A phenylalanine near the C terminus of KhpA, an RNA-binding protein from Actinomycetota, provides the only aromatic ring in the site considered here. It lies on a strand rich in aspartates, beside helices that carry both nonpolar side chains and arginines. The binder is a nanobody. All structures and binding effects described here are computed, and none has been measured.

Target sequence: MSDAQTANATLAPTASSVLTHIVKSIVDTPDAVKIESIEDEGKIILEVRVAEGDLGRVIGRRGRTAQSIRAVVRAAASRDNAEVDVDFLDD

Starting nanobody: QVQLVESGGGLVQPGGSLRLSCAASGFFLFISRMNWVRQPPGKGLEWVSGIGHFDGKKTYADSVEGRFTIIRDNDKKMVYLQMTSLKTEDTAVYYCAREKGRLSPSSLRRLSVEGQGTQVTVSS

The two are predicted to dock like this:
């Protein structure tokens, strides 16, 4: 299997893996979790989509869960030598 | 249903101050990148200011830096634009806009103007 099939994941592989694991552990429908990466102005953006109804769980009260996720993922991104941000999308 | 309702505009003299408000509903404001854009009379939209998601960075167009401050209050679900030292060229309809997801490489932003805006008129 060529590396081209995982190109999005290789932008920040450690950060992506950590993010995926955490989000799937929180939501009611883990199979609907989709994480994609794009590059924006020298920063890697990890875009998180979850099933309808799961986004509130990932965000948490006053955004505290989402902020904790971002902190852990940004720490993991040091192993990727990458500046990373996490976007939670509701489209 | 996403809703953005701008308010707080009015008629002010040059050098005056005004605070615009944007009431946000139908989405999670805390995780959103928010912006102010404006449309001067007879002109297209121009970007004024932005604020990143969470406790993200505030950015400003050169023409307003030092005079305008963007503020987000996640508890009240409000975004504000505090304007000081207003000039006649600041006359415009001001809109609050949510940044939609990214579909292409960096430097591209997609702003969703949802509200009717609020008129700011700076005139003696």
């Amino acid at each position: 299997m060529s590396d081209a099939q995982t190109a999005n994941a290789t932008l920040a592989p450690t950060a992506s893996s950590v993010l995926t694991h955490i989000v799937k552990s929180i939501v009611d429908t883990p199979d609907a979790v989709k994480i994609e990466s794009i590059e924006d102005e020298g920063k890697i953006i990890l875009e998180v989509r979850v099933a309808e109804g799961d986004l509130g769980r990932v965000i948490g009260r006053r955004g505290r869960t989402a902020q904790s996720i971002r902190a852990v993922v940004r720490a993991a991104a040091s192993r990727d030598n990458a500046e990373v941000d996490v976007d939670f999308l509701d489209d | 249903q996403v809703q953005l309702v701008e308010s707080g505009g009015g008629l002010v003299q040059p050098g005056g101050s005004l605070r615009l408000s944007c009431a946000a509903s139908g989405f999670f404001l805390f995780i959103s990148r928010m912006n102010w854009v404006r449309q001067p009379p007879g002109k297209g939209l121009e970007w004024v200011s932005g604020i990143g998601h969470f406790d993200g960075k505030k950015t400003y167009a050169d023409s307003v830096e030092g005079r305008f401050t963007i503020i987000r209050d996640n508890d009240k679900k409000m975004v504000y634009l505090q304007m000081t030292s207003l000039k006649t060229e600041d006359t415009a309809v001001y809109y609050c806009a949510r940044e939609k997801g990214r579909l292409s490489p960096s430097s591209l932003r997609r702003l969703s103007v949802e509200g009717q805006g609020t008129q700011v008129t700076v005139s003696s």

Numbering runs sequentially along each chain, not by an antibody scheme. Initially, nanobody F28, F30, I31 and F54 cover the target's helices and its phenylalanine, F88. Nanobody R33, H53, R98 and R102 meet the acidic target residues D40, D85, D87 and D90, while nanobody D75 pairs with target R62. Each mutant is made from, and compared with, the best design so far, called the incumbent.

## Mutant 1

H53Y/R102W is expected to be a much weaker binder. In the incumbent, H53 hydrogen-bonds to target D85 and R102 forms a salt bridge with target D40. The mutant cannot be placed reliably on the target. Two bulky aromatics and one less positive charge probably suit this acidic surface poorly, but their effects cannot be separated here.

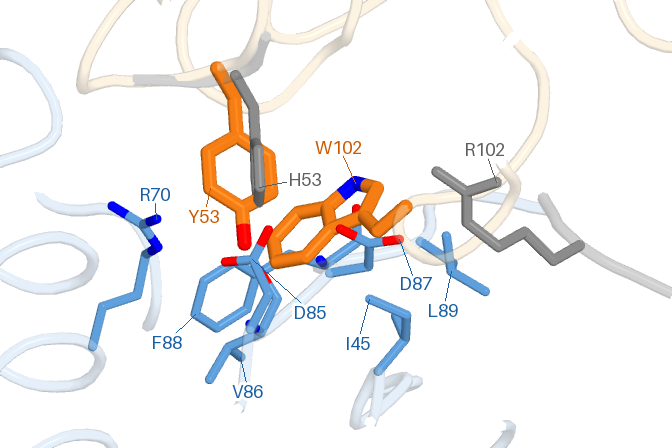
H53Y/R102W laid onto the earlier pose near target D85 and D87, with old side chains gray, new ones orange and target residues blue. The close-ups each come from a single predicted structure, whose polar contacts are dashed; some don't hold up in repeat predictions, and the text doesn't count them.

## Mutant 2

I31V/R98Y brings a large predicted loss. I31, in the first binding loop, normally sits against target I59 and F88, and R98 pairs with target D90. Valine is one carbon shorter and tyrosine is uncharged, so either could weaken a contact, although no dependable complex emerges to show which.

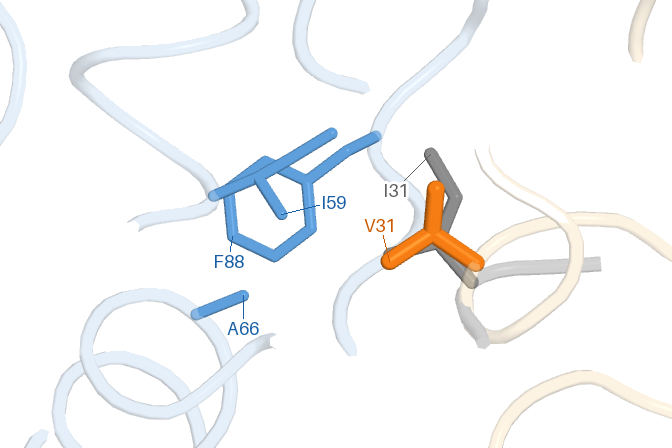
I31V beside target I59, A66 and F88.

## Mutant 3

With F28Y/L103A the modelled interface improves, and both mutations are carried forward. Y28 keeps the ring contact with target L55 and I59 and adds a backbone hydrogen bond with target D90. Position 103 has no lasting contact as leucine or alanine. The visible change is therefore at 28, though the pair shares the credit.

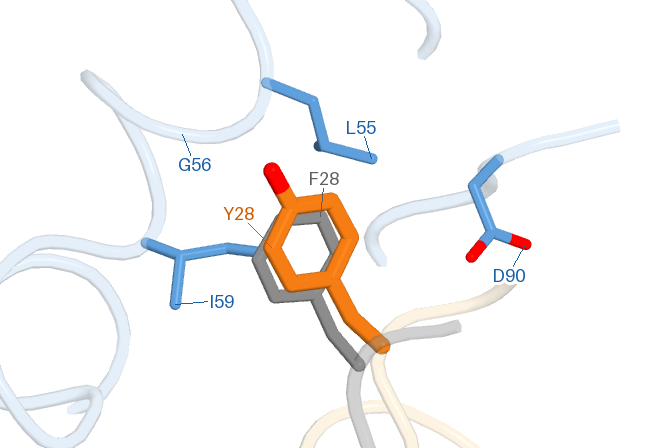
F28Y among target L55, G56, I59 and D90.

## Mutant 4

I31M/P105Y is less likely to bind, by the model. M31 retains target I59 and F88 and also reaches L55 and D90, while Y105 loses proline's glancing contact with target D40. Touching more residues need not mean fitting better: flexible methionine may be costlier to fix in place than branched isoleucine, though Y105 could also be responsible.

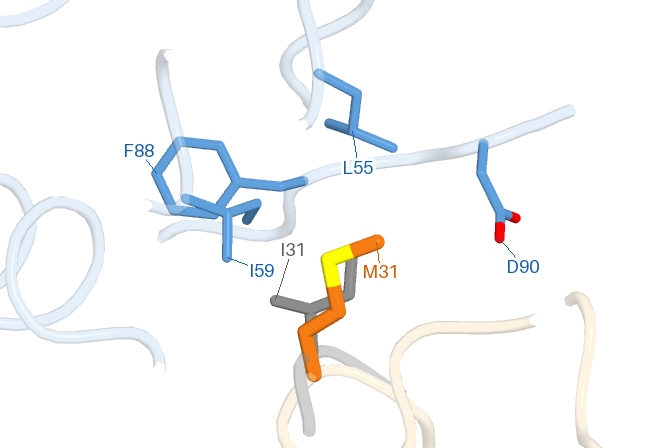
I31M with target L55, I59, F88 and D90.

## Mutant 5

H53Y alone makes the modelled interaction weaker. Histidine hydrogen-bonds to target D85 and D87, whereas tyrosine keeps only the D87 bond and leans on target R70. Nearby, nanobody F54 leaves target F88 and picks up G63, and the salt bridge to target D85 passes from nanobody R33 to R102. The larger ring seems to disturb its neighbours in the interface.

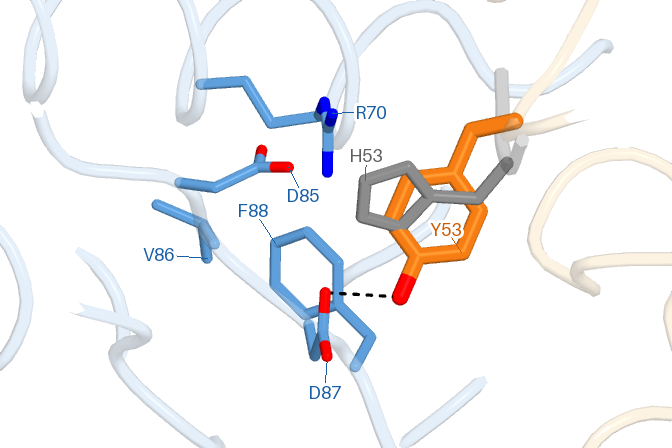
H53Y near target R70, D85 and D87.

## Mutant 6

After I31F/R110N, the modelled interface deteriorates sharply. The mutations replace an isoleucine resting on target I59 and F88 and an arginine paired with target D40, and no credible binding mode remains. The ring may crowd the nonpolar patch, the lost charge may matter, or both.

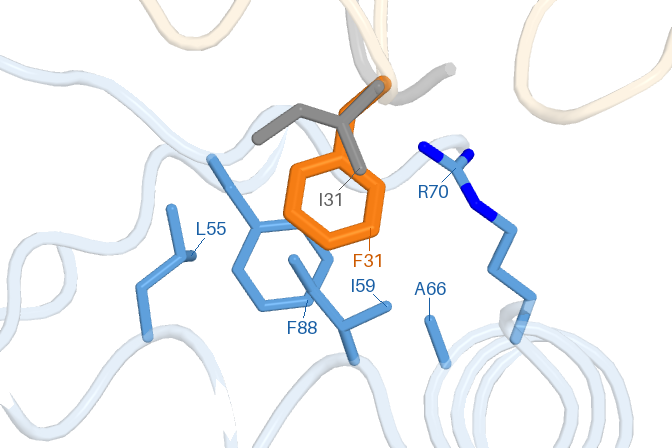
I31F near target L55, I59 and F88.

## Mutant 7

H53A leaves predicted binding essentially unchanged, and the incumbent stays. Alanine gives up the hydrogen bonds to target D85 and D87. Nanobody R33 also loses its bridge to D85, while R98 gains a hydrogen bond to the backbone of target D90. Since removing the ring is tolerated and enlarging it is not, avoiding bulk at 53 appears more important than these polar contacts.

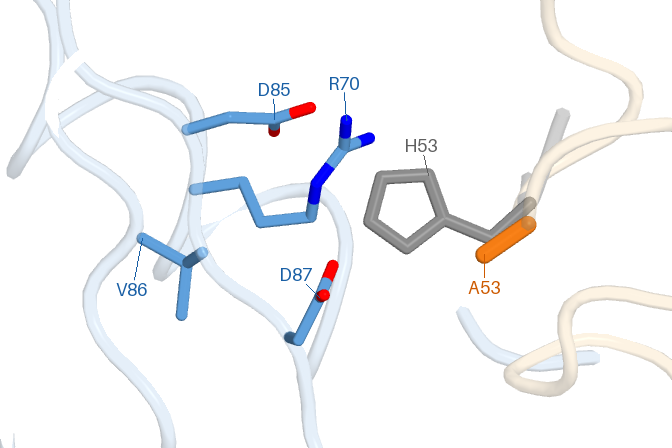
H53A opposite target D85, V86 and D87.

## Mutant 8

F30P causes a large predicted loss. F30 lies against target G63 and Q67, but the proline mutant finds no convincing position on the target. Proline restricts the backbone and lacks an amide hydrogen, so it may distort the loop that also presents nanobody Y28 and I31.

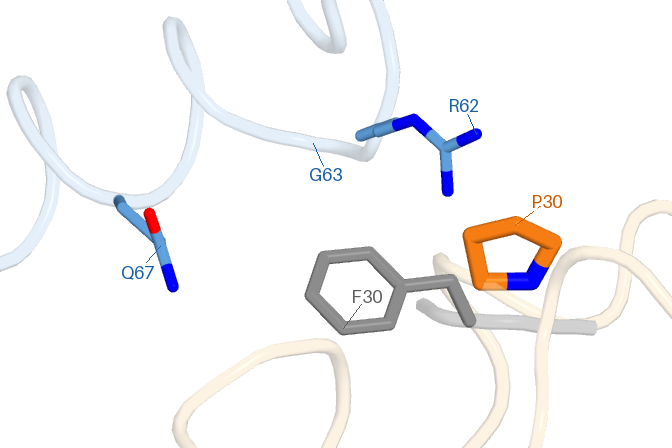
F30P beside target R62, G63 and Q67.

## Mutant 9

By the model, Y28M/I31V is far less likely to bind. Y28 and I31 together cover target L55, I59 and F88, and without them the docking is uncertain. Both mutants containing V31 fare badly, which suggests that this patch needs isoleucine's extra carbon, but each carries a second mutation.

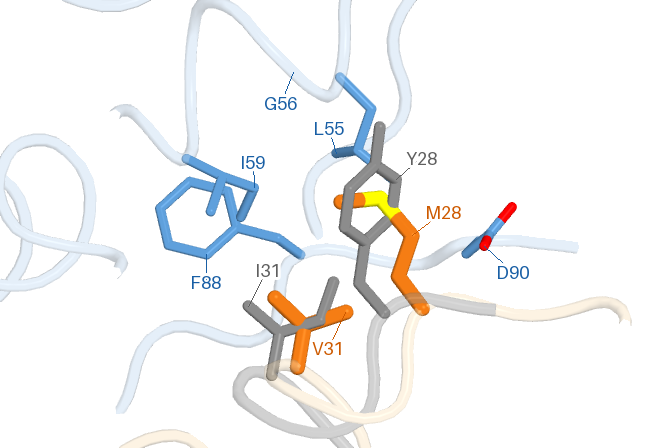
Y28M/I31V with target L55, I59, F88 and D90.

## Mutant 10

R33G/R110M makes the modelled interaction much weaker. In the incumbent, R33 bridges target D85 and D87, and R110 pairs with target D40. The mutant's contacts cannot be assigned with confidence. Removing two positive charges plausibly reduces attraction to the acidic strands, and glycine may also loosen the backbone.

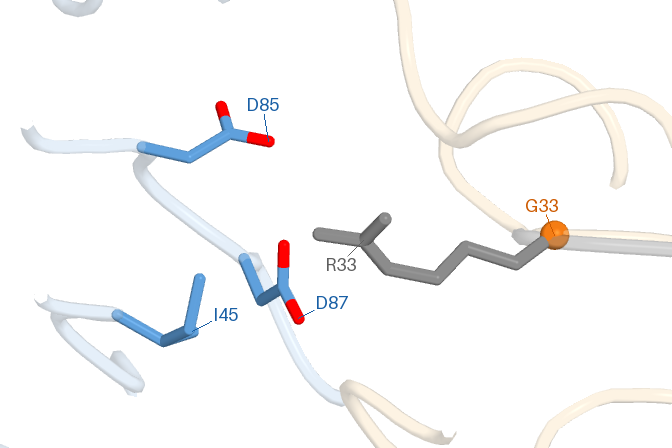
R33G laid onto the earlier pose near target I45, D85 and D87.

## Mutant 11

F54V is expected to be a weaker binder. From the second binding loop, F54 spans target A66, Q67, R70 and F88, whereas valine reaches only R70. Nanobody R33 and H53 also lose their bonds to target D85, and new contacts from Y28, I31 and H53 do not compensate. A large ring seems necessary to reach helix and strand together.

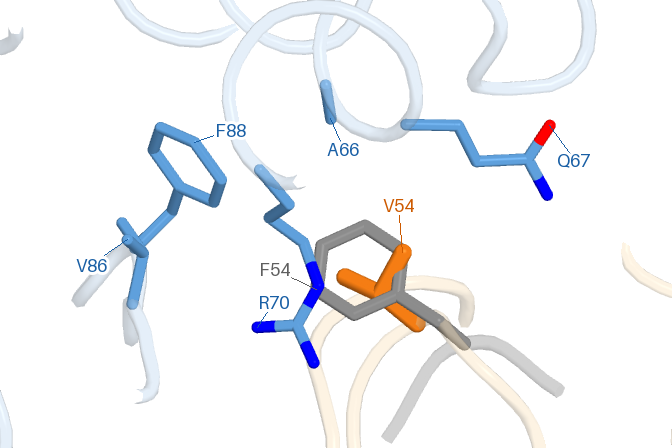
F54V among target A66, Q67, R70 and F88.

## Mutant 12

A large predicted loss follows Y28L/R33A. The mutations remove the ring lying on target L55 and I59 and the charge facing target D85 and D87, leaving no trustworthy complex. Because the nonpolar and charged parts of the interface change together, neither can take the blame alone.

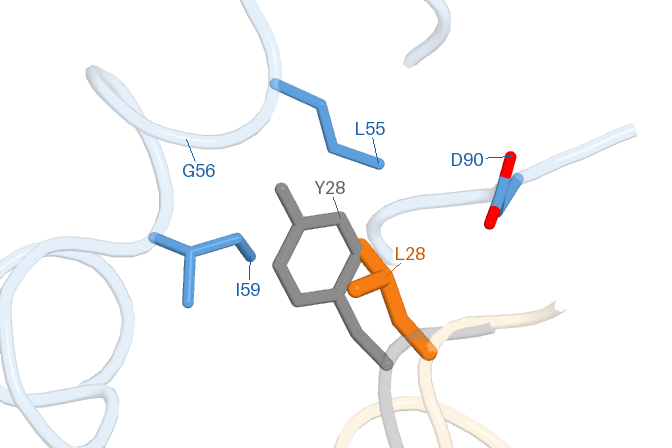
Y28L near target L55, G56, I59 and D90.

## Mutant 13

F30I is expected to be a stronger binder and becomes the incumbent. Where phenylalanine rests on target G63 and Q67, isoleucine only grazes I59, R62 and G63, and nanobody R33 and H53 lose their bonds to target D85. These contacts do not explain the gain. A compact, branched side chain may simply suit the loop's shape.

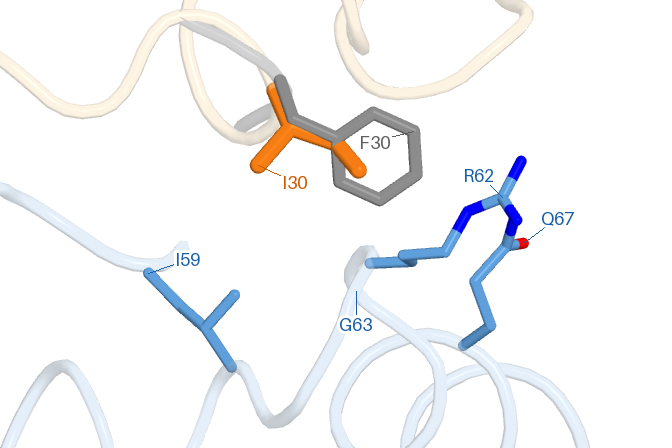
F30I with target I59, R62, G63 and Q67.

## Mutant 14

With F54T the modelled interface deteriorates. Threonine hydrogen-bonds to target R70 but abandons the ring's contacts with A66, Q67 and F88, while nanobody I30 settles against target R62. Small side chains, polar or not, thus appear unable to replace the broad surface of F54.

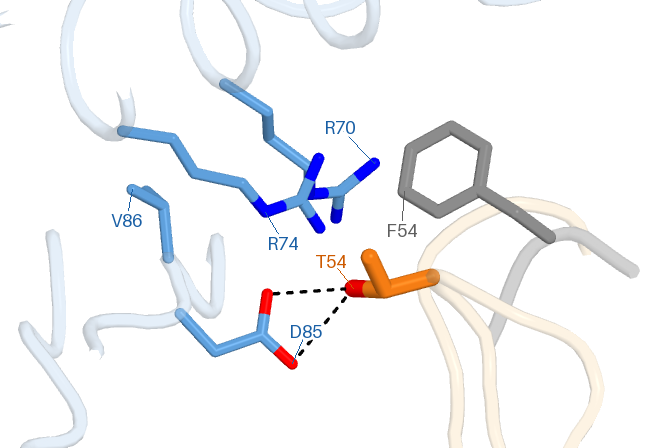
F54T near target R70, R74 and D85, with the old binder laid onto the new pose.

## Mutant 15

The modelled interaction gets far weaker with Y28I/R102Y. I28 still meets target L55 and I59, losing G56 but making a backbone hydrogen bond with D90. The change in the third binding loop is greater: R102 lies along target I38 and I45 and bridges D40 and D87, whereas Y102 merely brushes E47. The lost arginine is the likelier cause, although it is not tested alone.

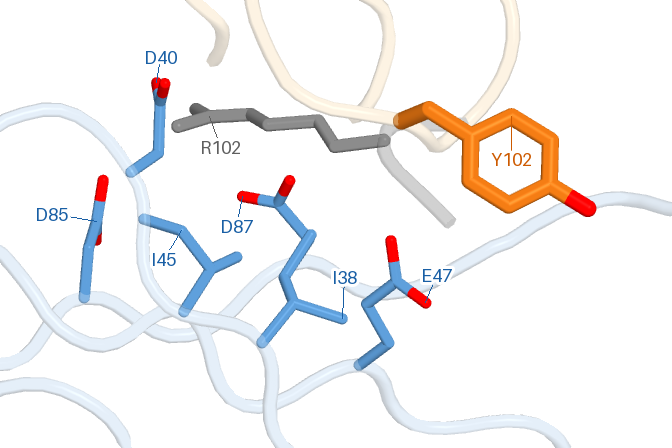
R102Y near target I38, D40, I45, E47 and D87.

## Mutant 16

F27Y/I31Y is much less likely to bind, by the model. F27 only skims target D90, while I31 is seated on target I59 and F88. No reliable arrangement is found for the mutant. A large ring with a polar tip probably fits badly at 31, though Y27 may contribute.

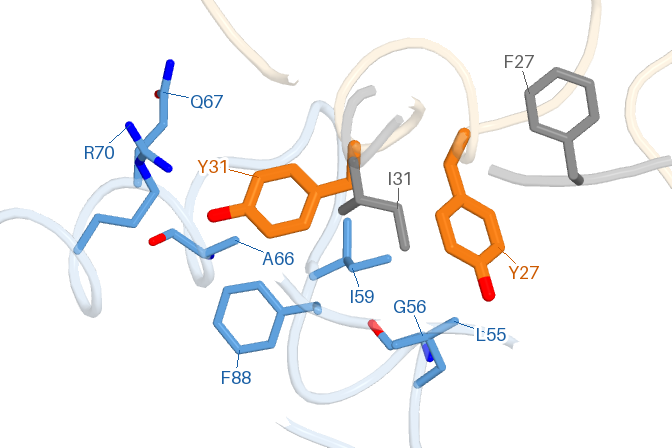
F27Y/I31Y with target L55, I59, A66 and F88.

## Mutant 17

R98Q/P105R yields a predicted gain, and both mutations pass into the incumbent. R98 has by now only a marginal contact with target D90, and neither Q98 nor R105 touches the target consistently. Direct contacts therefore offer no explanation. Moving a positive charge along the third loop, or freeing that loop from proline, might help indirectly.

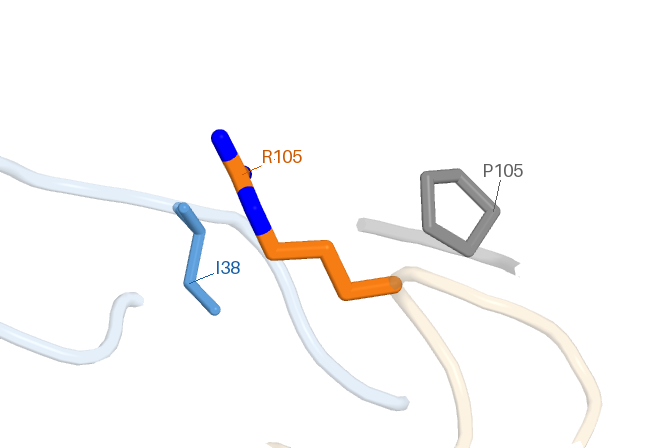
P105R with target I38.

## Mutant 18

Y28T/I30L produces a large predicted loss. T28 makes a backbone hydrogen bond with target D90 but no longer covers L55, G56 and I59. L30 grazes target I59, R62 and G63 just as isoleucine does. The uncovered helix points to the missing ring, though an effect of leucine on the loop cannot be excluded.

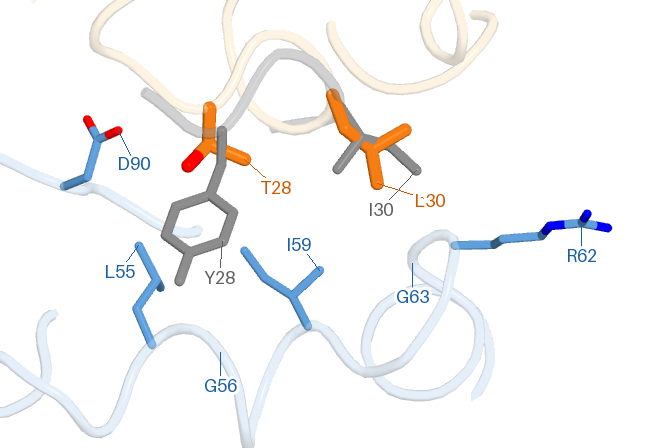
Y28T/I30L near target L55, I59, R62 and D90.

## What the target asks of a binder

The best design is mutant 17, which carries F28Y/F30I/R98Q/L103A/P105R. It is expected to be a much stronger binder than the starting nanobody, although its interface is predicted with only moderate confidence.

Final nanobody: QVQLVESGGGLVQPGGSLRLSCAASGFYLIISRMNWVRQPPGKGLEWVSGIGHFDGKKTYADSVEGRFTIIRDNDKKMVYLQMTSLKTEDTAVYYCAQEKGRASRSSLRRLSVEGQGTQVTVSS

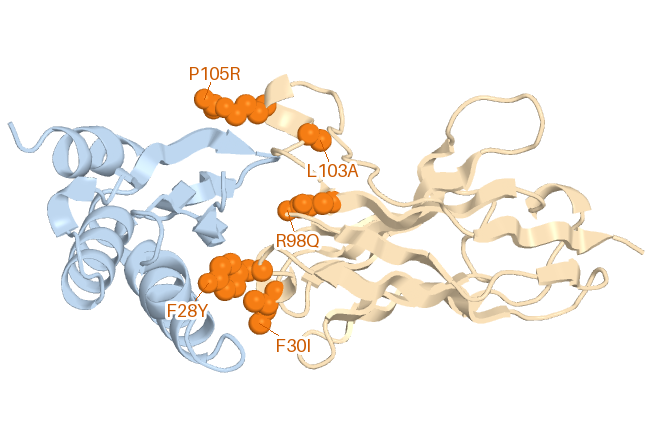
The final complex, with the target pale blue, the nanobody pale orange and side chains that differ from the start as orange spheres.

The predictions favor a closely fitted nonpolar core. On the nanobody this means tyrosine at 28 over target L55, G56 and I59, isoleucine at 31 against target I59 and F88, and phenylalanine at 54 spanning target A66, Q67, R70 and F88. The evidence is cleanest at 54, because 28 and 31 change only alongside other positions.

Around this core, they favor complementary charges: nanobody R33 facing target D87, and R102 among target D40, D85 and D87. Nanobody D75 pairs with target R62 but is never varied. Position 30 does best with isoleucine among the residues tried, 53 accepts histidine or alanine, and Q98 with R105 helps without steady contact.

The predictions disfavor proline at 30, tyrosine at 53 and small side chains at 54, along with combinations that replace I31, remove the ring at 28 or strip the arginines facing the acidic strands.